# Mutating a helical minibinder against a Microthlaspi erraticum F-box associated domain protein

Target sequence: MYLGYDQHNDQYKIMRTIRRETQVRCLEYSVCTLRLGDQSSFSSWRRVEGGKSDYFRDTNALCINGVVYYGAPSNSFDMNHMIVSFDVASERLLFLEAPKEKMLLRLINYQGKLGCFCRTNDNSYSLWILDDAKKQIWFKTCVFSPSFDDLYRKLSLRTCGATDDGEIVFVSQLVNDVFEIFYYDLKKNNVSKIVRNGDISEDGDRRPPRSLPMHLISSLENIRATPGYVSL

Starting binder sequence: MTREEVEEELKKLFDESLKEAEERLEELGDRVDLYAPLYREIRDYYSKKYREVMESNGYSKKEIEDFIFYTNNRLANLVEIFEEQ

The predicted pose of the binder on its target:
């Protein structure tokens, strides 16, 4: 299920996908409206038209300016991806082709626009920003330094977004309870800052705080609604 | 085996890995501190299986590393999906 926010009507909506057992390669999309408060209520589910694809999610999901996005492979082994987008206000689906790279890895909110973090054919990484969804215009902002691949793979890094200054934030998955946060400076094309484990986690608990990456990411609405970034 | 036959075997193993992960993540429920150990266990087990199959059938080191990278990323994303629920 996916949480989205319609700022025009101050409404939260939940989108879900359902696979019908009697239909091969068919996902049905539905949406309901959530009214918040002590008397919180859910509307009935409404069917979303145009959802005839079998695009199963295989990336993170996020909501940017009232649009829910996630990546899905078009085929199991064809590492090609579609981006599923859902406009919360209009309740309309749009299916985009992901940037032409080796693999789509993750989606981020890059300063209010959808960013695709990808692996390149030469085993580096690139970041692509969606400039125009209807025209499917992507802009490549960076090809990461080749040396970043060693760091990314050895620490099982995962990007969780960007700072207001446009630095790309990565979180490591470590063997022990230590978490590391890496800031990648696009101008220098290198890691510029590393934050470790204890900088904000001394509230009587030795474990890293689950919300630390959220602190440092510029799109707060999408990230604060889904506090799962620290538990890889 | 042919390349096509190997790809079908790899697809079968990969589908099994995602199904096992899904079932065990549902079983863990809200014990999110156990998700990373589970990810590593499944990742390590199936990566070894992929390597054995691909090496036995003449795949290059680069081809094997690319497939393992892809499958590891897909497994990590599945784990994240469960964390968000």
């Amino acid at each position: 299920m996916y949480l989205g926010y319609d700022q025009h009507n101050d409404q939260y909506k939940i989108m879900r996908t359902i696979r019908r057992e009697t239909q091969v390669r068919c996902l049905e999309y539905s949406v309901c409206t959530l009214r918040l408060g002590d008397q919180s209520s859910f509307s009935s589910w409404r069917r979303v038209e145009g959802g005839k694809s079998d695009y199963f999610r295989d990336t993170n999901a996020l909501c940017i300016n009232g649009v829910v996005y996630y990546g899905a492979p078009s085929n199991s082994f064809d590492m090609n991806h579609m981006i599923v987008s859902f406009d919360v206000a209009s309740e309309r689906l749009l299916f985009l082709e992901a940037p032409k790279e080796k693999m789509l890895l993750r989606l981020i909110n890059y300063q209010g626009k959808l960013g695709c973090f990808c692996r390149t054919n030469d085993n580096s990484y690139s970041l692509w920003i969606l400039d125009d969804a209807k025209k499917q215009i992507w802009f490549k902002t960076c090809v990461f330094s080749p040396s970043f691949d060693d760091l990314y793979r050895k620490l099982s890094l995962r990007t969780c977004g960007a700072t207001d200054d446009g630095e790309i934030v990565f979180v490591s998955q470590l063997v022990n309870d230590v978490f590391e946060i890496f800031y990648y400076d696009l101008k220098k094309n290198n890691v510029s800052k590393i934050v470790r484990n204890g900088d904000i986690s001394e509230d009587g608990d030795r474990r890293p705080p689950r919300s630390l990456p959220m602190h440092l990411i510029s799109s707060l609405e999408n990230i604060r609604a889904t506090p799962g970034y620290v538990s890889l | 085996m042919t390349r096509e036959e190997v790809e079908e075997e790899l697809k079968k193993l990969f589908d099994e890995s995602l199904k096992e992960a899904e079932e065990r993540l549902e079983e863990l429920g809200d014990r999110v501190d156990l998700y990373a150990p589970l990810y590593r266990e499944i990742r390590d087990y199936y990566s070894k299986k992929y390597r054995e199959v691909m090496e036995s059938n003449g795949y290059s080191k680069k081809e094997i590393e690319d497939f393992i990278f892809y499958t590891n990323n897909r497994l990590a994303n599945l784990v994240e999906i469960f964390e968000e629920q």

The target is an F-box associated domain-containing protein from Microthlaspi erraticum, and the binder is an 85-residue minibinder. Every structure and every change in binding described here comes from computation, with nothing measured at the bench.

The starting binder meets the target mainly through helix 3. Binder Phe69 sits among target Met103, Leu105, Arg119, Tyr125, Tyr152 and Arg153. Around it, binder Asp66, Arg74, Glu80, Glu83 and Glu84 form salt bridges to target Lys102, Asp58, Arg106, Arg158 and Arg57.

## Y70L + I81E

Y70L + I81E leaves predicted affinity about where it starts. Both positions lie on binder helix 3. Leu70 rests against target Met79 and Met103 just as the tyrosine does, while Glu81 keeps the contact with target Arg57 and adds a salt bridge. That extra charge pair brings no evident gain, and the starting design remains the running best.

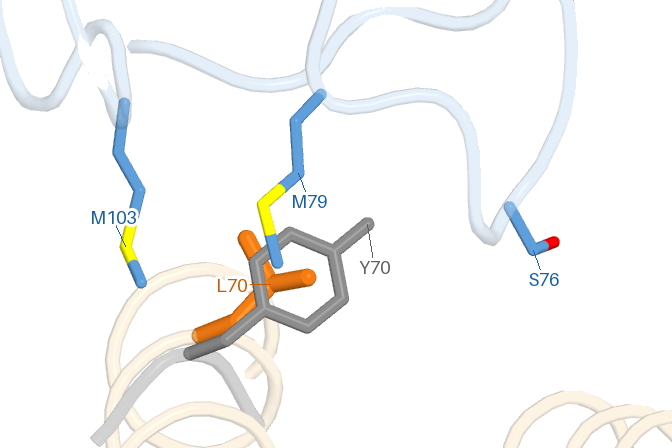
Y70L beside target Met79 and Met103, with the old side chain in gray, the new one in orange and target residues in blue. The close-ups each come from a single predicted structure, whose polar contacts are dashed; the discussion ignores those that don't recur across predictions.

## E7K + K11A

With E7K + K11A, computed binding hardly moves. Both original residues, on binder helix 1, touch target Phe77. Lys7 loses that contact and the small Ala11 retains it, suggesting that long side chains contribute little here. Neither mutation is kept.

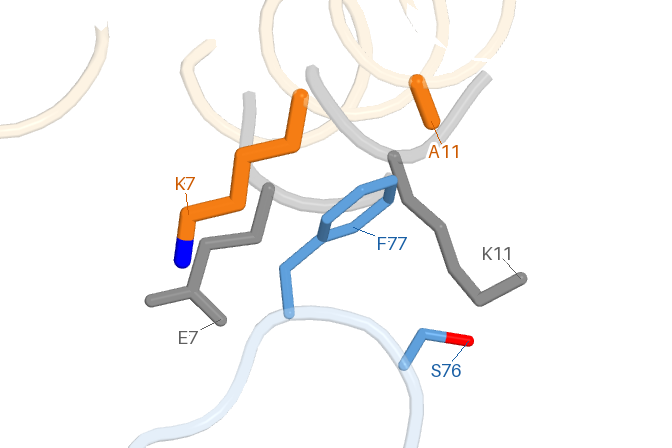
E7K and K11A near target Ser76 and Phe77.

## R40E + F67Y + N73Y

R40E + F67Y + N73Y weakens the modelled interaction, so the variant is dropped. On binder helix 2, Glu40 gives up the arginine's faint contact with target Leu174, while Tyr67 stays against target Phe77. Tyr73 reaches target Met103, Leu105 and Arg158 and hydrogen bonds to the Leu105 backbone. However, the binder shifts and its Phe69 loses Leu105. The bulky ring at 73 may crowd its neighbor, though the charge reversal at 40 could also matter.

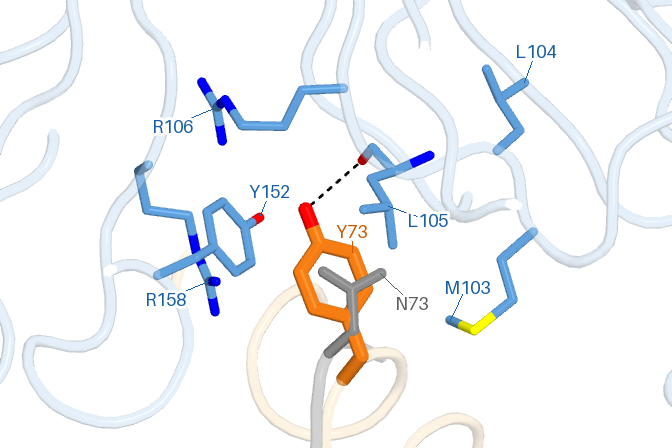
N73Y with target Met103, Leu105 and Arg158.

## F67Y + F69K

Predicted affinity falls sharply with F67Y + F69K, and the binder has no reliable placement. Tyr67 merely adds a hydroxyl to the ring beside target Phe77. Lys69 is the likelier culprit, since it would bring a positive charge between target Arg119 and Arg153 and remove the ring covering Met103 and Leu105. The starting design stays.

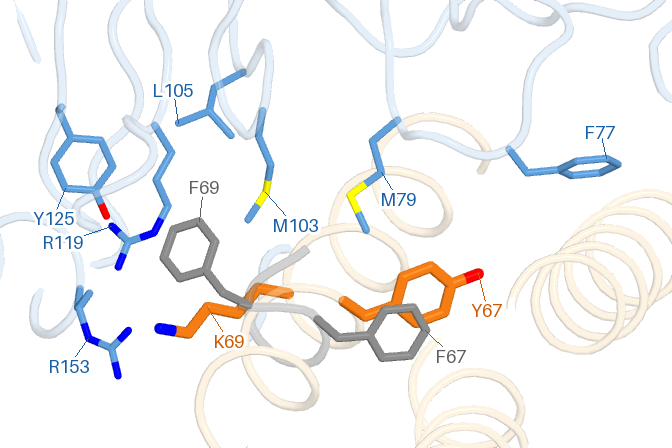
F67Y and F69K with target Phe77, Met103, Arg119 and Arg153.

## K11R + R40I + F69S

K11R + R40I + F69S is expected to reduce affinity greatly and is discarded. The complex is too uncertain to read new contacts from. Binder Lys11 and Arg40 start at the fringe, by target Phe77 and Leu174, whereas Phe69 is central. A small, polar serine would probably leave its pocket largely empty.

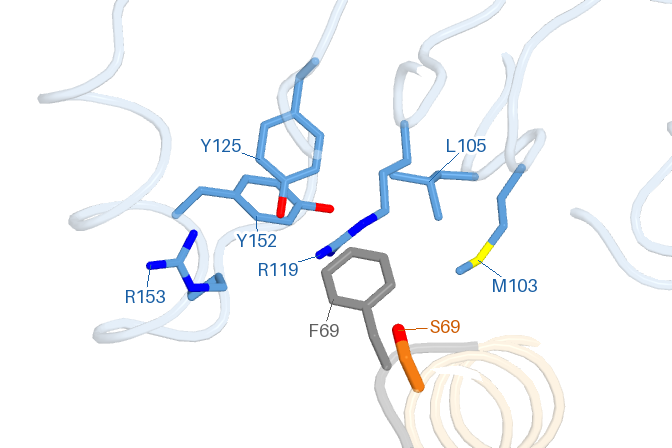
F69S amid target Met103, Leu105, Arg119 and Tyr125.

## Y70N + E83S

Y70N + E83S makes little difference to computed binding, although the binder moves. Asn70 still touches target Met79 and Met103. Ser83 loses the salt bridge to target Arg158 and only grazes His215. Neither the ring at 70 nor the charge at 83 appears essential at this stage, and the running best is unchanged.

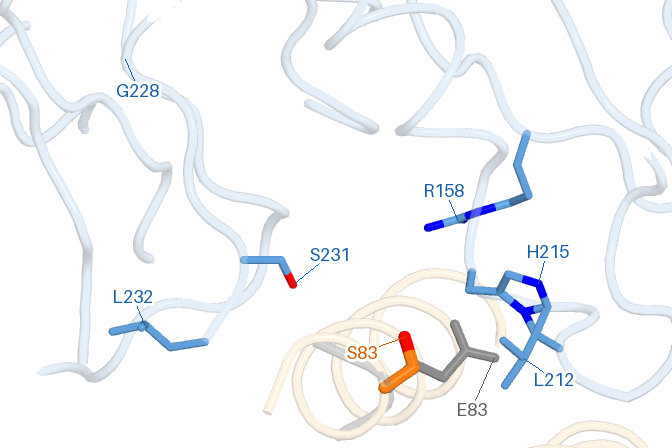
E83S near target Arg158 and His215.

## K11Y + F69K + R74N

For K11Y + F69K + R74N, computed binding goes far down, with no dependable docking arrangement. Tyr11 changes the edge by target Phe77, and neutral Asn74 cannot keep the salt bridge to target Asp58. Lysine at binder position 69 again accompanies a steep loss, strengthening the suspicion that the pocket rejects positive charge. None is carried forward.

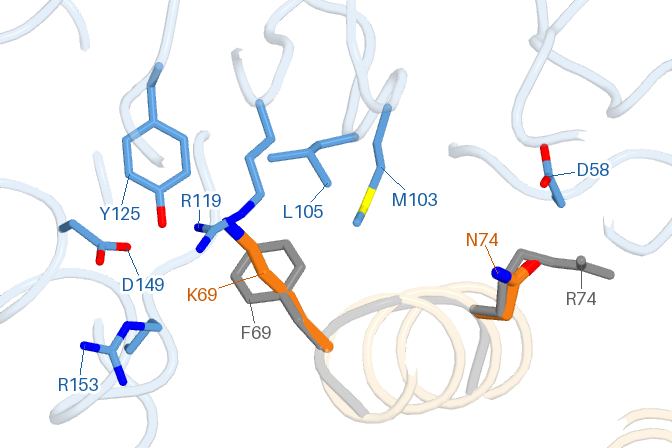
F69K and R74N, laid onto the earlier design's pose, with target Asp58, Met103, Arg119 and Arg153.

## D66V + Y70N + E80V

The modelled interaction gets much weaker with D66V + Y70N + E80V, which is set aside. No trustworthy pose emerges. The valines remove binder carboxylates that pair with target Lys102 (Asp66) and with Arg106 and Arg158 (Glu80). Because Asn70 is tolerated in an earlier variant, the lost salt bridges are the more plausible cause, though their shares cannot be separated.

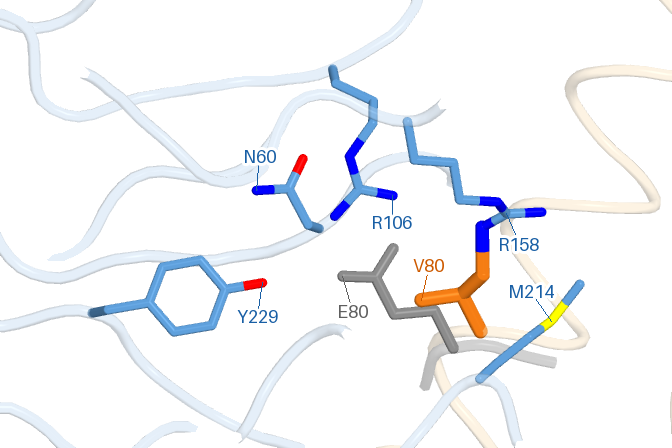
E80V beside target Asn60, Arg106 and Arg158.

## F69Y + N73K

F69Y + N73K sends predicted affinity steeply down and leaves the binder's position unresolved. Tyr69 would have to fit a hydroxyl into the pocket around target Met103 and Tyr125. Lys73, one helical turn away, would put a charge by target Leu105 on an already basic surface. Either could be responsible, and neither is retained.

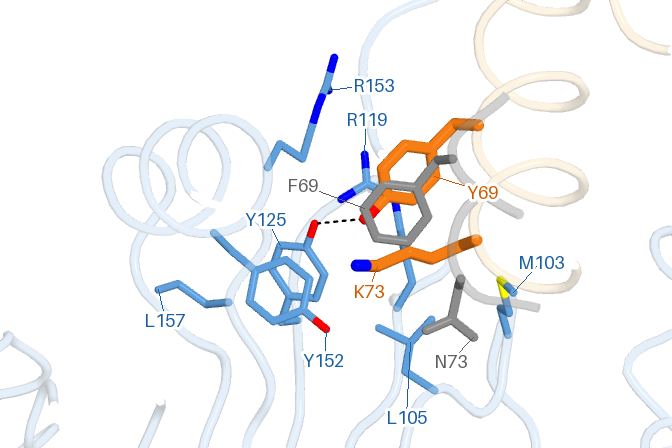
F69Y and N73K with target Met103, Leu105, Tyr125 and Arg153.

## A36I + Y39S

The modelled interaction holds roughly steady with A36I + Y39S. On binder helix 2, Ala36 and Tyr39 only brush target Gln173. Ile36 gains a hydrophobic contact with target Val175, while Ser39 makes no lasting contact. The effects may cancel or both be small, and the starting design still leads.

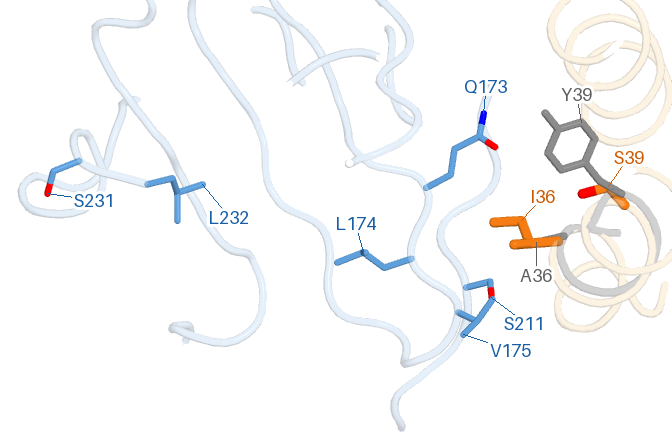
A36I and Y39S near target Gln173 and Val175.

## F69Q + R74M

Computed binding goes down with F69Q + R74M, so it is not adopted. Gln69 hydrogen bonds to target Arg119 and Tyr125 and touches Met103, but lets go of Leu105, Tyr152 and Arg153. Met74 stays beside target Asp58 without a salt bridge. Binder Asn73 gains a hydrogen bond to target Arg158, yet these polar additions apparently cannot replace the lost packing and charge pairing.

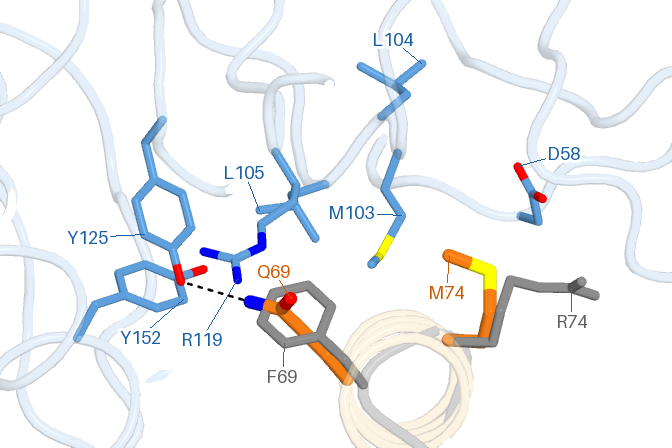
F69Q and R74M with target Asp58, Met103, Arg119 and Tyr125.

## F69L + R74K

Predicted affinity rises with F69L + R74K, which becomes the running best. Leu69 nestles against target Met103, Arg119, Tyr125 and Arg153, releasing Leu105 and Tyr152, and Lys74 preserves the salt bridge to target Asp58. Both mutations keep the chemical character of their positions.

The binder also shifts. Its Asp66 gains a salt bridge to target Arg119, Ala76 meets target Arg158, and Lys62 no longer sits near the like charge of target Lys102. This reseating may explain the gain, but neither mutation can be credited alone.

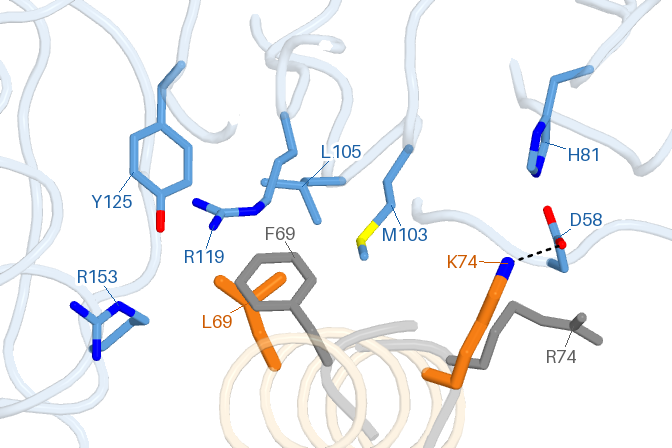
F69L and R74K with target Asp58, Met103, Arg119, Tyr125 and Arg153.

## D66W + Y70D + E84L

D66W + Y70D + E84L is expected to reduce affinity severely, and no credible binding mode remains. Trp66 removes the acid bridging target Lys102 and Arg119, Leu84 removes the one paired with target Arg57, and Asp70 would set a charge against target Met103. Losing salt bridges at both ends of the helix 3 contact is a plausible explanation. F69L + R74K stays the running best.

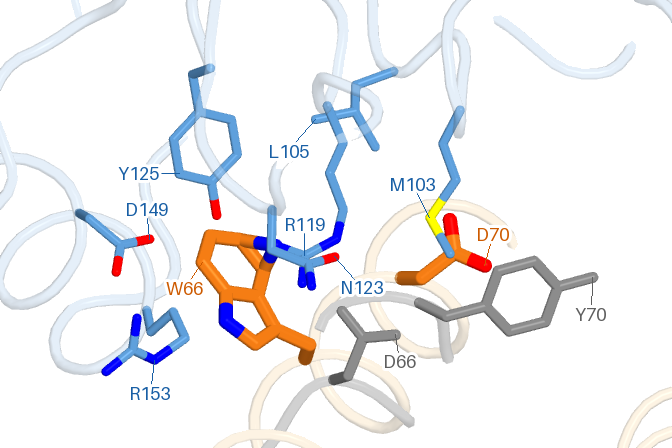
D66W and Y70D near target Met103, Arg119 and Asn123.

## A36L + K62Q + F67K

Adding A36L + K62Q + F67K strengthens the modelled interaction, and all three join the running best. None of the replaced residues holds a steady target contact after the earlier shift. Leu36 now reaches from helix 2 to target Met214, a good hydrophobic match. Gln62 lightly touches target Arg119 and Asn123, and Lys67 has no stable partner.

Elsewhere, binder Arg40 and Asn77 gain hydrogen bonds to the backbones of target Gln173 and Leu105 respectively, and binder Glu80 meets target Asn60. Leu36 may help seat helix 2, while Gln62 removes a positive charge near basic target residues, but no variant isolates either effect.

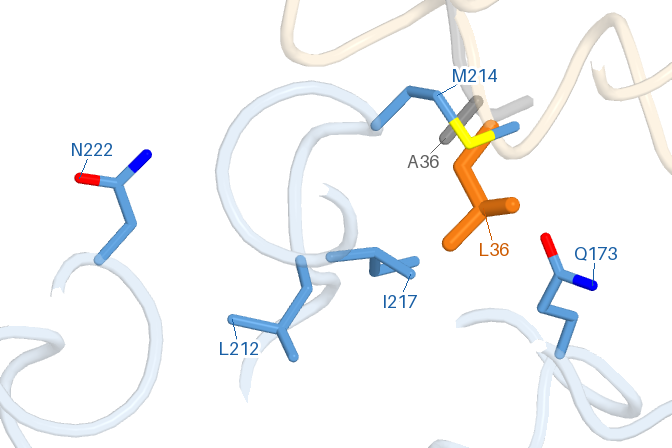
A36L beside target Gln173, Leu212 and Met214.

## V32L + L36W

V32L + L36W lowers predicted affinity and is not kept. Leu32 loses the valine's contact with target His215, and Trp36 leaves target Met214, only skimming Arg158 and Gln173. As the binder shifts, its Tyr39 loses Gln173 and Met214, and its Arg40 loses the backbone hydrogen bond to Gln173. The larger side chains seem to pry helix 2 out of position.

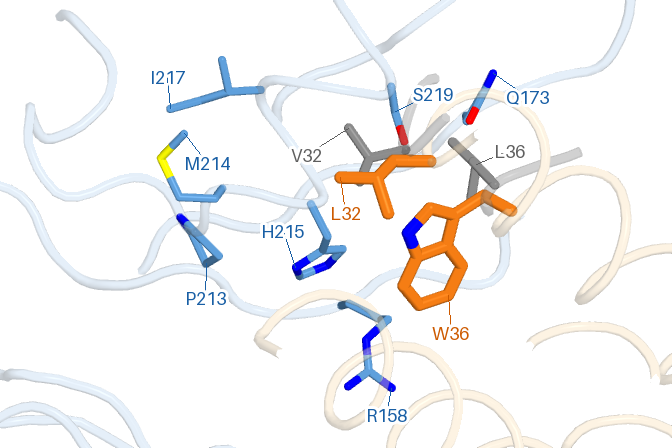
V32L and L36W with target Arg158, Gln173, Met214 and His215.

## R40Y + E80F + E83D

With R40Y + E80F + E83D, computed binding drops a long way, and the running best stands. Binder Arg40 hydrogen bonds to target Asn176 and the backbones of Gln173 and Val175, whereas Tyr40 simply leans on Gln173. Phe80 touches target Arg158 but forfeits the salt bridges to it and Arg106. The shorter Asp83 loses the backbone hydrogen bonds to target Met214 and His215.

The binder shifts, and its Leu69 loses target Tyr125. A few contacts form elsewhere, but they apparently cannot make up for so many lost polar interactions.

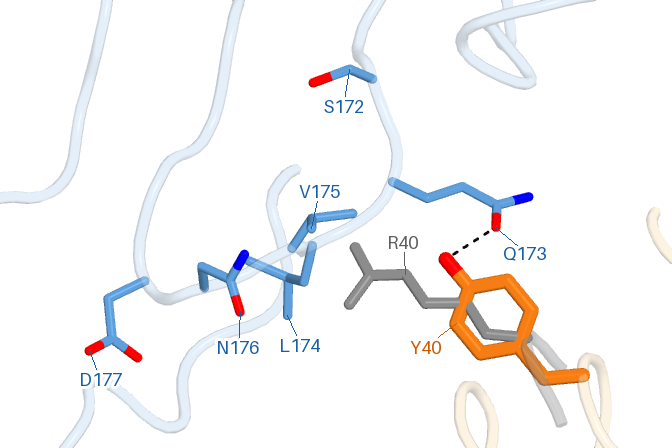
R40Y along the target stretch from Ser172 to Asp177.

## L36V + R40N + D66R

L36V + R40N + D66R makes the modelled interaction far weaker and is rejected. Val36 only grazes target Met214 and nearby residues, and Asn40 loses the arginine's whole network with the Gln173 to Asn176 loop. Arg66 touches target Met103 and hydrogen bonds to Asn121, but the salt bridges to Lys102 and Arg119 are gone. Binder Arg43 and Asn77 also lose hydrogen bonds to the target backbone. Shortened side chains on helix 2 and reversed charge on helix 3 probably both contribute.

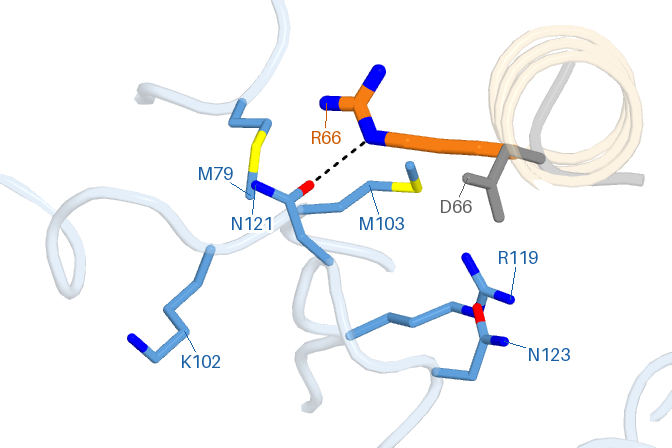
D66R among target Lys102, Met103, Arg119 and Asn121.

## What the predictions favor at this site

The best design overall carries A36L + K62Q + F67K + F69L + R74K. Its predicted binding is much stronger than that of the starting design, and its interface is modelled with confidence.

Final binder sequence: MTREEVEEELKKLFDESLKEAEERLEELGDRVDLYLPLYREIRDYYSKKYREVMESNGYSKQEIEDKILYTNNKLANLVEIFEEQ

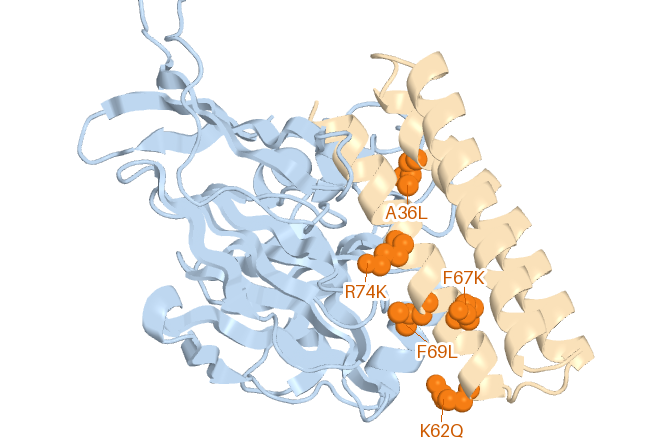
The whole final complex, with the target in pale blue, the binder in pale orange and the side chains that differ from the start as orange spheres.

On binder helix 3, the predictions favor a nonpolar residue at 69, against target Met103, Arg119, Tyr125 and Arg153. Leucine is in the best design and phenylalanine also fits, while every variant with lysine, serine, glutamine or tyrosine there loses predicted affinity.

Around that pocket, they favor complementary charges: binder Asp66 for target Lys102 and Arg119, Glu80 for Arg106 and Arg158, Glu84 for Arg57, and Lys74 for Asp58. Binder Asn73 and Asn77 hydrogen bond to the backbone of target Leu105, and Glu83 to those of Met214 and His215. Position 70 tolerates leucine or asparagine in the starting design.

On binder helix 2, they favor a medium-sized hydrophobic residue, Leu36, against target Met214, with Val32 by His215 and the long, hydrogen-bonding Arg40 reaching the loop from Gln173 to Asn176.

These preferences are all inferred from combined mutations. They argue against polar or charged residues at binder position 69, replacing the acids at 66 or 80, bulky rings at 36 or 73, and giving up Arg40.